# Designing a minibinder against an ArsR family regulator

The target is an ArsR family transcriptional regulator from Betaproteobacteria.

Target sequence: MITDIDFFNVLSDETRRRMLSLLLTEDELSVCELCHAVDCAQPKVSRHLAKMRQSKLLAVRRDGVWMYYRINPQLPAWAFKIVQLMAQAGESTQLLVRDRNRLLSMPDRPVRETRPTAPTTVTPMQPRVAGNTATVFDAGVRLVR

Starting binder sequence: SKAVLDELYNLASELLKEEYPDLSSADYEAGLEKAKNAKSFEELIKAFLKFAKELREAEKRKSQ

In silico complex, binder last:
């Protein structure tokens, strides 16, 4: 269960709040979609995602080489409500509008076939997995090449 | 907006009062003054985080 202090600490960071706002309007987003939308390097995004996963704010699912993040459906109602109010407080800010527009205009977004089950994703190169900046691949975690 | 921030304040303060029910109303009012006057979500959440950490530290010293 997420604690009040862990929850407040997660929400104290602007980049994490921006990612949470995007996830409220999308069922699931991949790491590359989040990186593009918030215009932030993948190592930083991956560290933020790991923190939110460790605090149980986000859930992750693996589908082939892709990691997909969503707001944890088992969040207590109070936590989910605060995240909704957070997004509402910022919804018309230039930063959140820009993030949304970047996501909607992103070229080569992973194609989602059915939600939230098993998206069909074609990957010409092996992406890095969330929370790990080493060359660890989703389909074979011990592979380095 | 102010109405959304007020709802956030009320919800977050209720959560703290449930966790620390023995703290006086005056202590809540003093500890959350910055949160009540916050002009942004960031100010509000950081004020709550600071106060929550203070309450946890104070509870540890009492060990009741």
């Amino acid at each position: 269960m997420i604690t009040d202090i862990d929850f407040f600490n997660v929400l104290s960071d602007e980049t994490r709040r921006r990612m949470l706002s995007l996830l409220l309007t999308e069922d699931e987003l991949s790491v590359c979609e989040l990186c593009h939308a918030v215009d932030c390097a993948q190592p930083k995004v991956s560290r933020h995602l790991a923190k939110m996963r460790q605090s149980k704010l986000l859930a992750v699912r693996r589908d082939g080489v892709w990691m997909y993040y969503r707001i944890n459906p088992q969040l207590p109602a109070w936590a989910f409500k605060i995240v909704q109010l957070m997004a509402q407080a910022g919804e018309s800010t230039q930063l959140l509008v820009r993030d949304r527009n970047r996501l909607l205009s992103m070229p080569d977004r992973p194609v989602r076939e059915t939600r939230p089950t098993a998206p069909t994703t074609v990957t010409p190169m092996q992406p890095r997995v969330a929370g790990n900046t080493a060359t660890v691949f989703d389909a074979g975690v011990r592979l380095v090449r | 907006s102010k109405a959304v921030l007020d709802e956030l304040y009320n919800l977050a303060s209720e959560l703290l009062k449930e966790e620390y029910p023995d703290l006086s109303s005056a202590d809540y009012e003093a500890g959350l003054e910055k949160a009540k006057n916050a002009k942004s979500f960031e100010e509000l959440i950081k004020a709550f985080l600071k106060f929550a950490k203070e309450l946890r530290e104070a509870e540890k010293r009492k060990s009741q």

All structures and effects described here come from comparing computed models of the complex, and none was measured.

## Step 1: E7V and L16S

Following E7V and L16S, both in the binder's first helix, the complex showed greatly impaired predicted binding. E7 had formed a salt bridge with target K81 and rested against target L85. Valine kept the L85 contact but had no charge to pair with the lysine. L16 had packed against target F8, whereas the small, polar serine made no lasting contact. Binder V4 also lost target Q88, and binder A52 lost target F8.

Either change could have been responsible, and the starting sequence remained the working design.

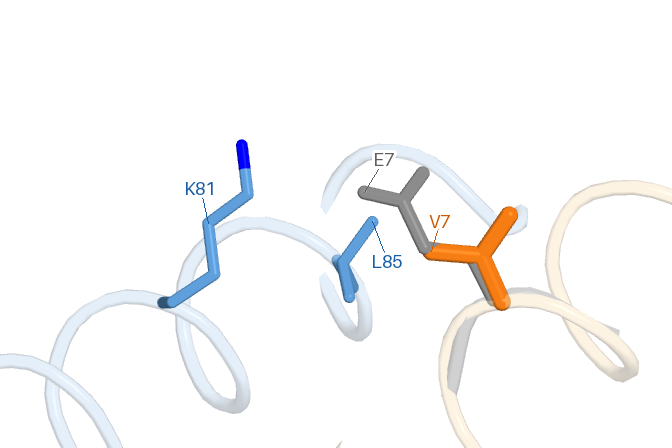
E7V beside target K81 and L85, with the old side chain in gray, the new one in orange and target residues in blue. The close-ups each come from a single predicted structure, whose polar contacts are dashed; the text follows the consensus of the predictions, so the two can differ.

## Step 2: L16M and F41L

L16M in helix 1, with F41L in helix 3, likely left complex formation unaffected. Methionine only grazed target D4 and F8, where leucine had packed against F8. At position 41, the smaller leucine held on to target R17 and M86 and traded target L11 for A89. Binder L15 reached target F8 and binder Y20 gained a hydrogen bond to target D4, while binder E42 and A52 lost packing against R17 and F8, respectively.

Both replacements were still hydrophobic, and the gains and losses may have balanced. Neither was kept.

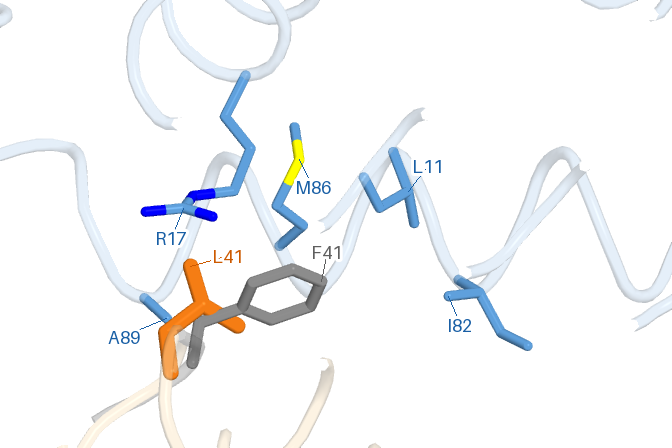
F41L among target L11, R17, I82, M86 and A89.

## Step 3: V4I

Here V4I, near the start of helix 1, kept predicted binding steady. Isoleucine lay against target L85, Q88 and A89, just as valine had. Both side chains are nonpolar and branch close to the backbone, and the extra carbon found no new partner. The working design kept valine.

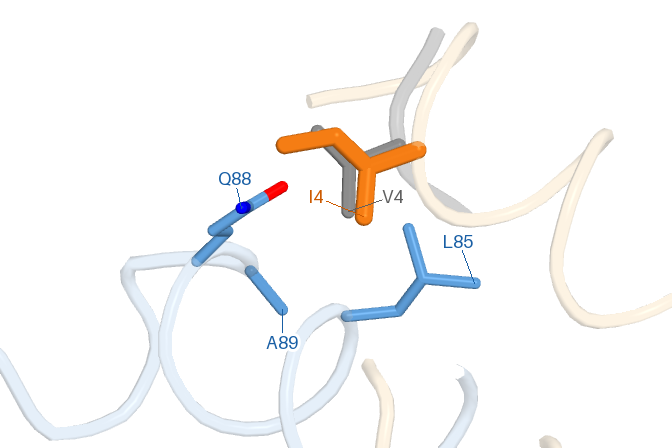
V4I next to target L85, Q88 and A89.

## Step 4: L8Y

In the model, L8Y in helix 1 appeared to impair binding to the target severely. Leucine had sat against target I82 and L85. Tyrosine kept both and extended to target F8, but helix 3 paid for it: binder I45 and A52 lost F8, and binder F41 shifted from target L11 toward A89.

The bulky ring and its polar hydroxyl probably fitted poorly in this hydrophobic site and disturbed the packing around it. The change was discarded.

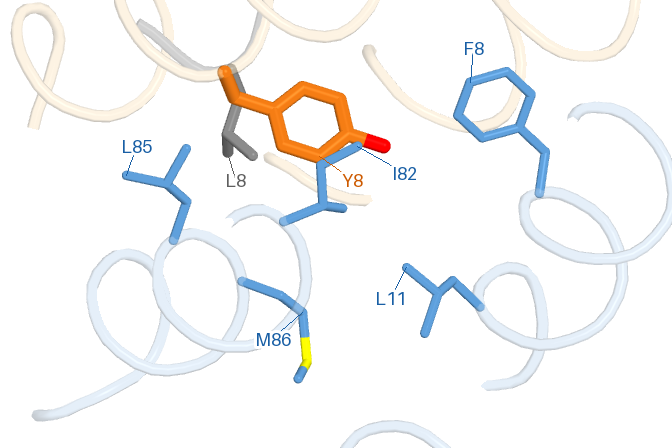
L8Y among target F8, L11, I82, L85 and M86.

## Step 5: K46L

Following K46L in helix 3, predicted binding was essentially unchanged. Lysine and leucine each only brushed target S12. At the rim of the interface, a hydrophobic side chain presumably had little surface to bury, and lysine stayed.

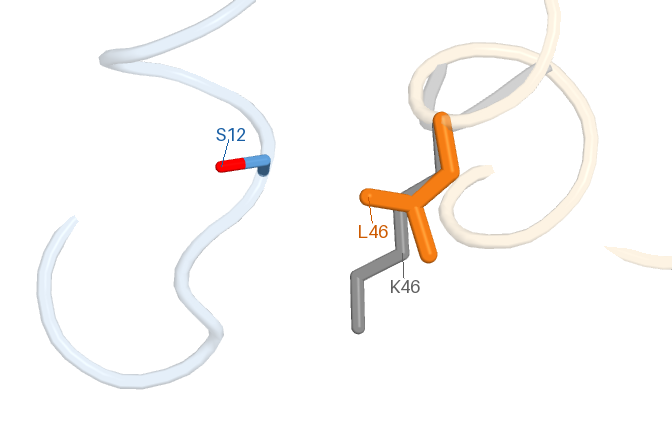
K46L near target S12.

## Step 6: E7R

E7R in helix 1 likely had little bearing on complex formation. Arginine still packed against target L85, but reversing the charge removed the salt bridge to target K81.

This suggested that the salt bridge contributed little, and that its loss alone was a poor explanation for step 1. That decline could have come from serine at 16, from valine itself, which is less suited to a helix, or from the pair. E7 was retained.

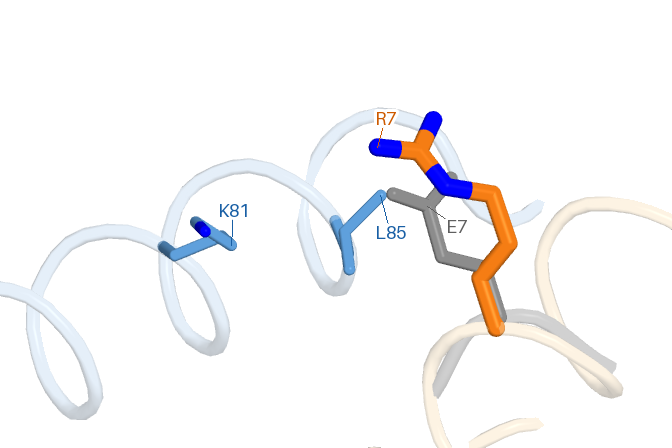
E7R beside target K81 and L85.

## Step 7: V4N

Here V4N in helix 1 lowered predicted binding. Valine had packed against target L85, Q88 and A89, while asparagine made only glancing contact with them. Together with the neutral V4I result, this suggested that the patch preferred a nonpolar side chain to a polar amide of similar size. The change was not kept.

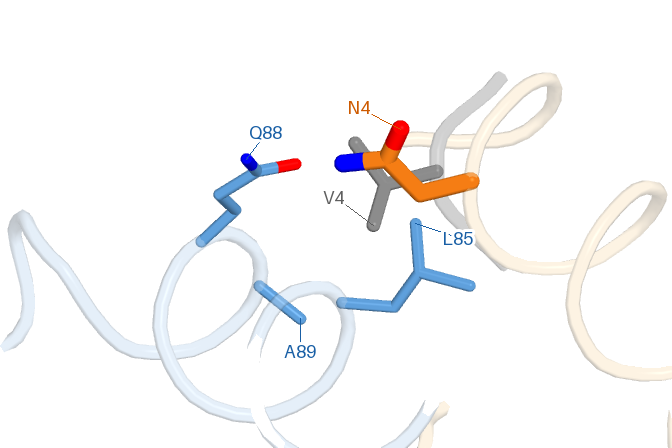
V4N next to target L85, Q88 and A89.

## Step 8: F41I and L49F

F41I and L49F, both in helix 3, appeared to weaken modelled binding to the target. Isoleucine at 41 kept target M86 and picked up A89, but gave up target L11 and R17. Phenylalanine at 49 retained leucine's contacts with target F8 and N9 and added I5. Binder K53 also reached I5, while binder A52 lost F8.

Leucine at 41 had preserved the R17 contact in step 2, so isoleucine's shape may have mattered, though crowding by the new ring at 49 was also possible. Both changes were dropped.

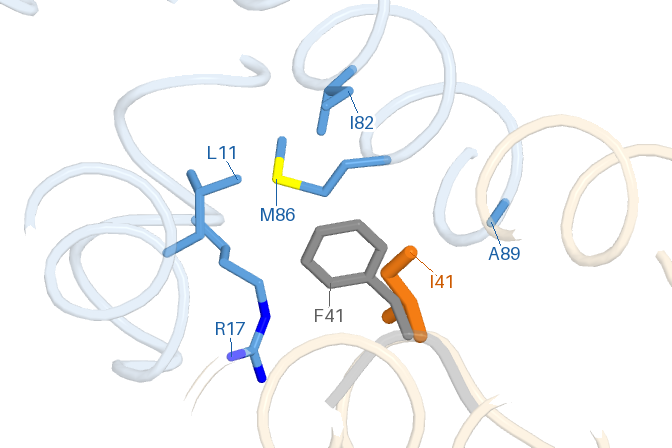
F41I among target L11, R17, I82, M86 and A89.

## Step 9: L11F

Following L11F in the binder's first helix, the complex showed about the same predicted binding. Phenylalanine kept leucine's contacts with target K81 and I82 and also reached target W78, while neighboring binder A12 lost target F8. There seemed to be room for a ring here but no net benefit, so leucine remained.

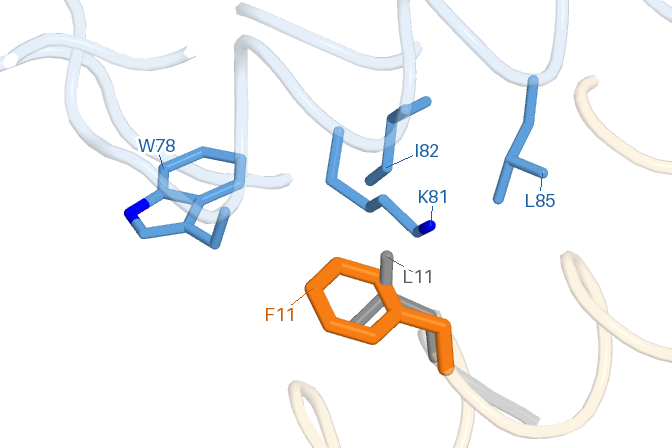
Binder L11F beside target W78, K81, I82 and L85.

## Step 10: E42T and A52S

E42T and A52S, both in helix 3, likely favored complex formation by a large margin. E42 had packed against target R17 and formed a salt bridge with it. Threonine instead hydrogen-bonded to R17 and to target loop residue E91, with a further bond to E91 involving the backbone. Serine at 52 kept alanine's packing against target I5 and F8.

The effects spread beyond these positions. Binder F41 gained a backbone hydrogen bond to E91, and the backbones of binder S1 and target A89 bonded to each other. Binder L15 met target D4, and binder E19 no longer sat close to that residue's like charge.

A short, neutral hydroxyl side chain at 42 may have let the acidic E91 approach where glutamate would have repelled it. Neither change was tested alone, so the credit belonged to the pair. Both entered the working design.

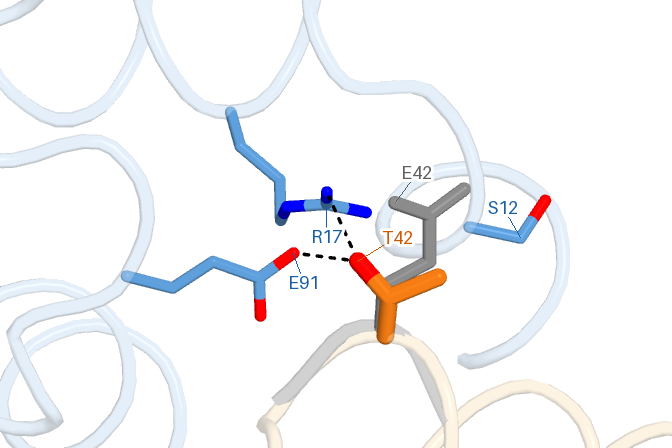
E42T with target S12, R17 and E91.

## Step 11: A12K

Here A12K in helix 1 sharply lowered predicted binding. Lysine kept alanine's contact with target F8 and added a salt bridge to target D4. However, binder L15 and L16 lost their packing against D4, binder S52 lost F8, and binder E19 was again close to D4's negative charge. Binder F41 gained target A89.

The long, charged side chain probably disrupted a close fit that alanine allowed, and the salt bridge did not compensate. The working design kept alanine.

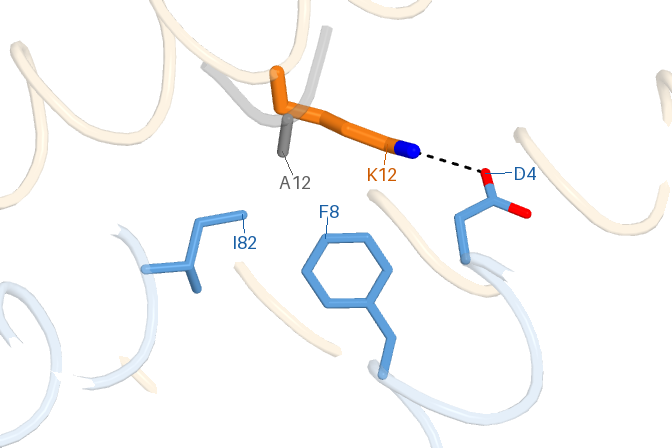
A12K beside target D4, F8 and I82.

## Step 12: F51L

F51L in helix 3 appeared to improve modelled binding to the target. Neither phenylalanine nor leucine made a stable contact with the target, so any effect was presumably indirect. Binder Y20, in a loop, now packed against target D4 and hydrogen-bonded to it, and binder F41 gained target A89. Binder L15 lost D4, and binder S52 lost target F8.

The smaller side chain may have let the binder's helices settle differently, although the contacts did not establish a cause. F51L joined E42T and A52S in the working design.

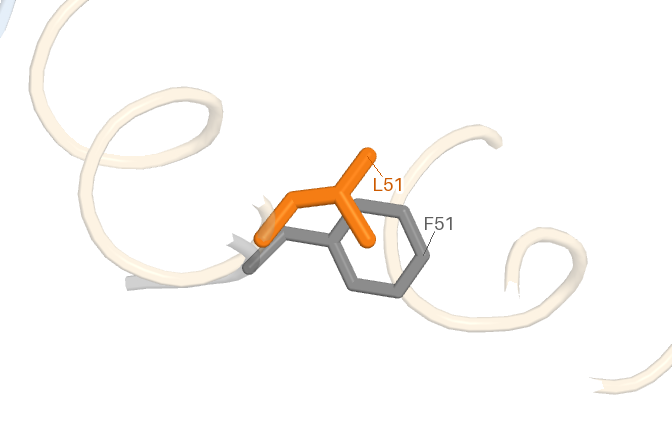
F51L, with no target residue close enough to be drawn.

## Step 13: I45F

Following I45F in helix 3, predicted binding stayed about level. Isoleucine had packed against target F8, L11 and S12, and the ring extended this to R17, I82 and M86. Binder L8 gained M86, and binder L15 and L16 gained F8. In exchange, binder V4 lost target Q88, binder L11 lost target K81, and binder F41 lost target L11.

The larger residue seemed to redistribute the packing without improving it, and it was not adopted.

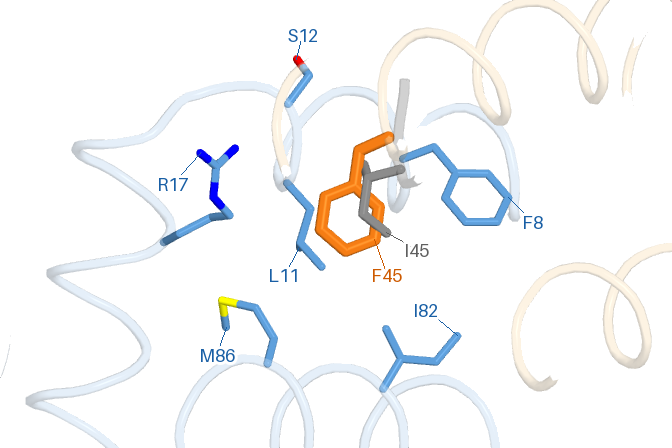
I45F among target F8, L11, S12, R17, I82 and M86.

## Step 14: L11T and I45F

L11T in helix 1, combined with I45F in helix 3, likely left complex formation much as it was. Threonine kept leucine's contacts with target K81 and I82 and added L85. F45 again reached beyond target F8, L11 and S12, this time to R17 and I82. Binder L15 and L16 gained F8, but binder V4 lost target L85 and Q88, and binder F41 lost target L11.

Since I45F alone had also been neutral, binder position 11 seemed to accept a smaller, more polar residue. The working design did not change.

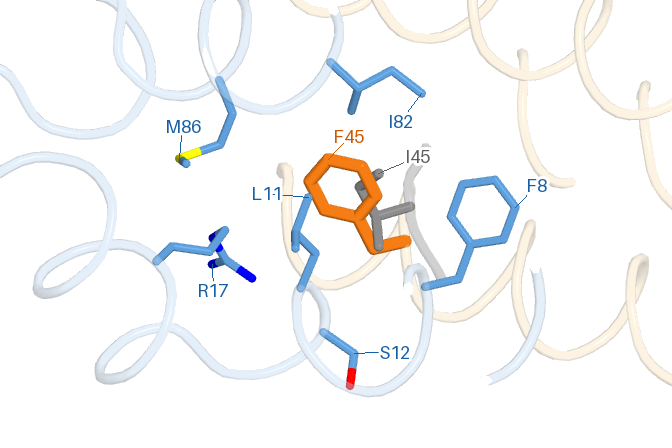
I45F, made together with L11T, among target F8, L11, S12, R17, I82 and M86.

## Step 15: L15I and L49I

Here L15I in helix 1 and L49I in helix 3 greatly lowered predicted binding. Each isoleucine kept the same partners as the leucine it replaced: target W78 for position 15, and target I5, F8 and N9 for position 49. Elsewhere, binder Y20 lost its hydrogen bond and packing with target D4, binder F41 lost target A89, and binder L16 gained F8.

The contacts at the changed positions did not explain so large a drop. Isoleucine branches nearer the backbone than leucine and may have altered the helix packing at either site. Both leucines were retained.

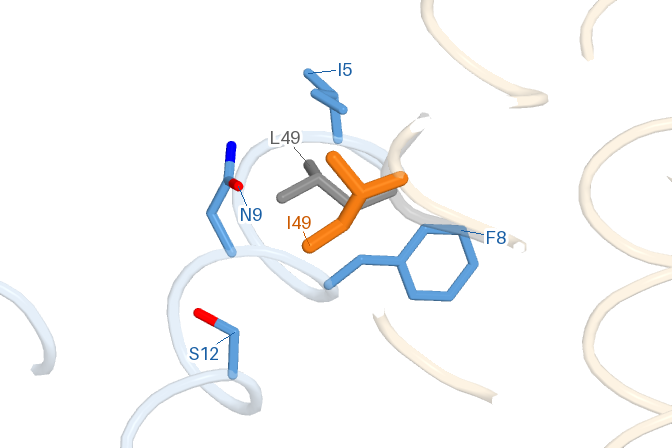
L49I beside target I5, F8, N9 and S12.

## Step 16: L11T and F41L

L11T in helix 1 and F41L in helix 3 appeared to have no overall effect on modelled binding. Threonine held leucine's contacts with target K81 and I82. Leucine at 41 kept target R17, M86 and A89 but lost target L11 and E91, including the backbone hydrogen bond. Binder T42 also lost its bonds to E91, while binder L8 gained M86 and binder L15 gained target F8.

The new packing may have offset these losses, or the E91 bonds may have mattered less than step 10 suggested. Neither change was carried forward.

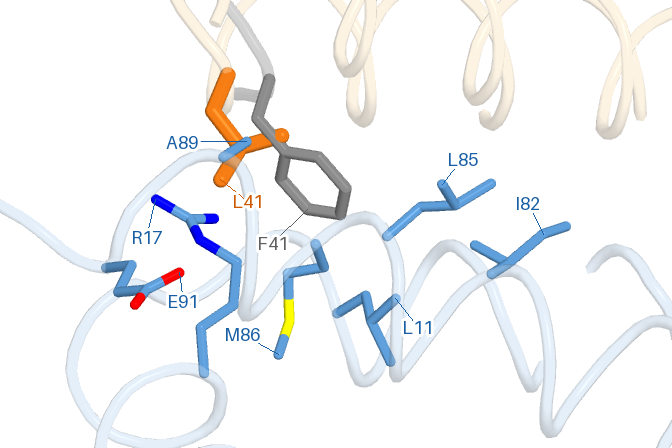
F41L among target L11, R17, I82, L85, M86, A89 and E91.

## Step 17: L15A

Following L15A in helix 1, the complex showed unchanged predicted binding. Even alanine maintained the contact with target W78, so leucine's bulk seemed unnecessary. This made L49I a plausible suspect in step 15, without ruling out a poor fit specific to isoleucine at 15. The working design kept leucine.

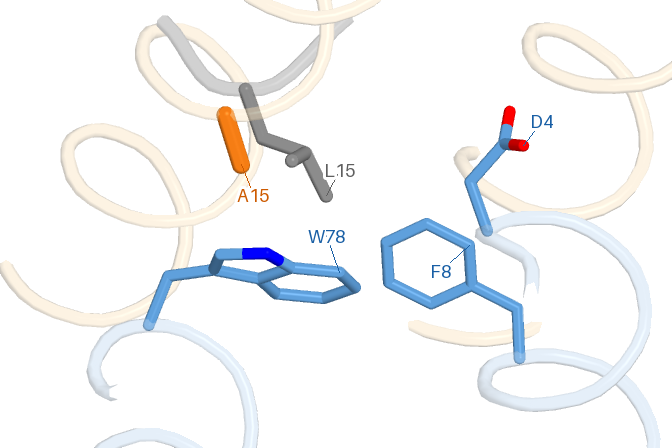
L15A near target D4, F8 and W78.

## The final design

The best design carried E42T, F51L and A52S. Its predicted binding was far better than that of the starting sequence, and its interface was modelled with confidence. In this model, binder S52 also hydrogen-bonded to target D4.

Final binder sequence: SKAVLDELYNLASELLKEEYPDLSSADYEAGLEKAKNAKSFTELIKAFLKLSKELREAEKRKSQ

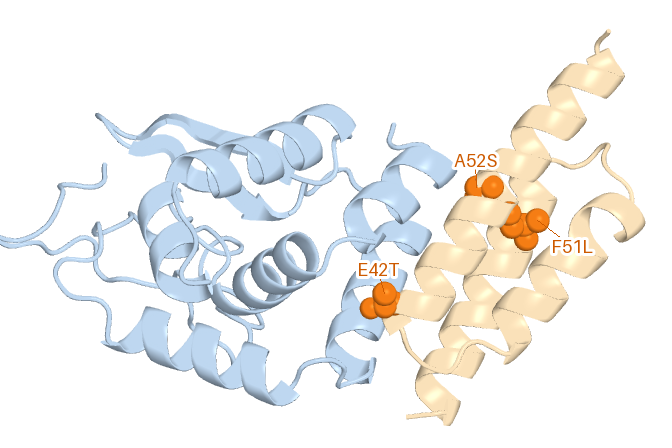
The whole final complex, with the target in pale blue, the binder in pale orange and the side chains that differ from the start as orange spheres.

## What this target wants from a binder

The predictions favored a close, largely hydrophobic fit by two binder helices. On helix 1, that meant valine or isoleucine at 4 against target L85, Q88 and A89, leucine at 8 against target I82, and a small alanine at 12 against target F8. On helix 3, phenylalanine or leucine at 41 covered target R17 and M86, and isoleucine or phenylalanine at 45 covered target F8, L11 and S12. Binder F48 and L49 also packed against F8. Leucine was the safest choice at 49, although its replacements were tested only in pairs.

Around this core, the models favored the pairing of small hydroxyl residues at 42 and 52, near target R17 and E91 and target D4 and I5, respectively. They also preferred leucine to phenylalanine at 51, away from the target. Binder positions 7, 11, 15 and 46 each accepted a quite different side chain without predicted gain.

The changes to avoid, on these predictions, were a polar amide at 4, tyrosine at 8 and lysine at 12, along with the pairs E7V with L16S, F41I with L49F, and L15I with L49I. An added salt bridge or a larger ring brought no predicted benefit when it came at the expense of neighboring packing.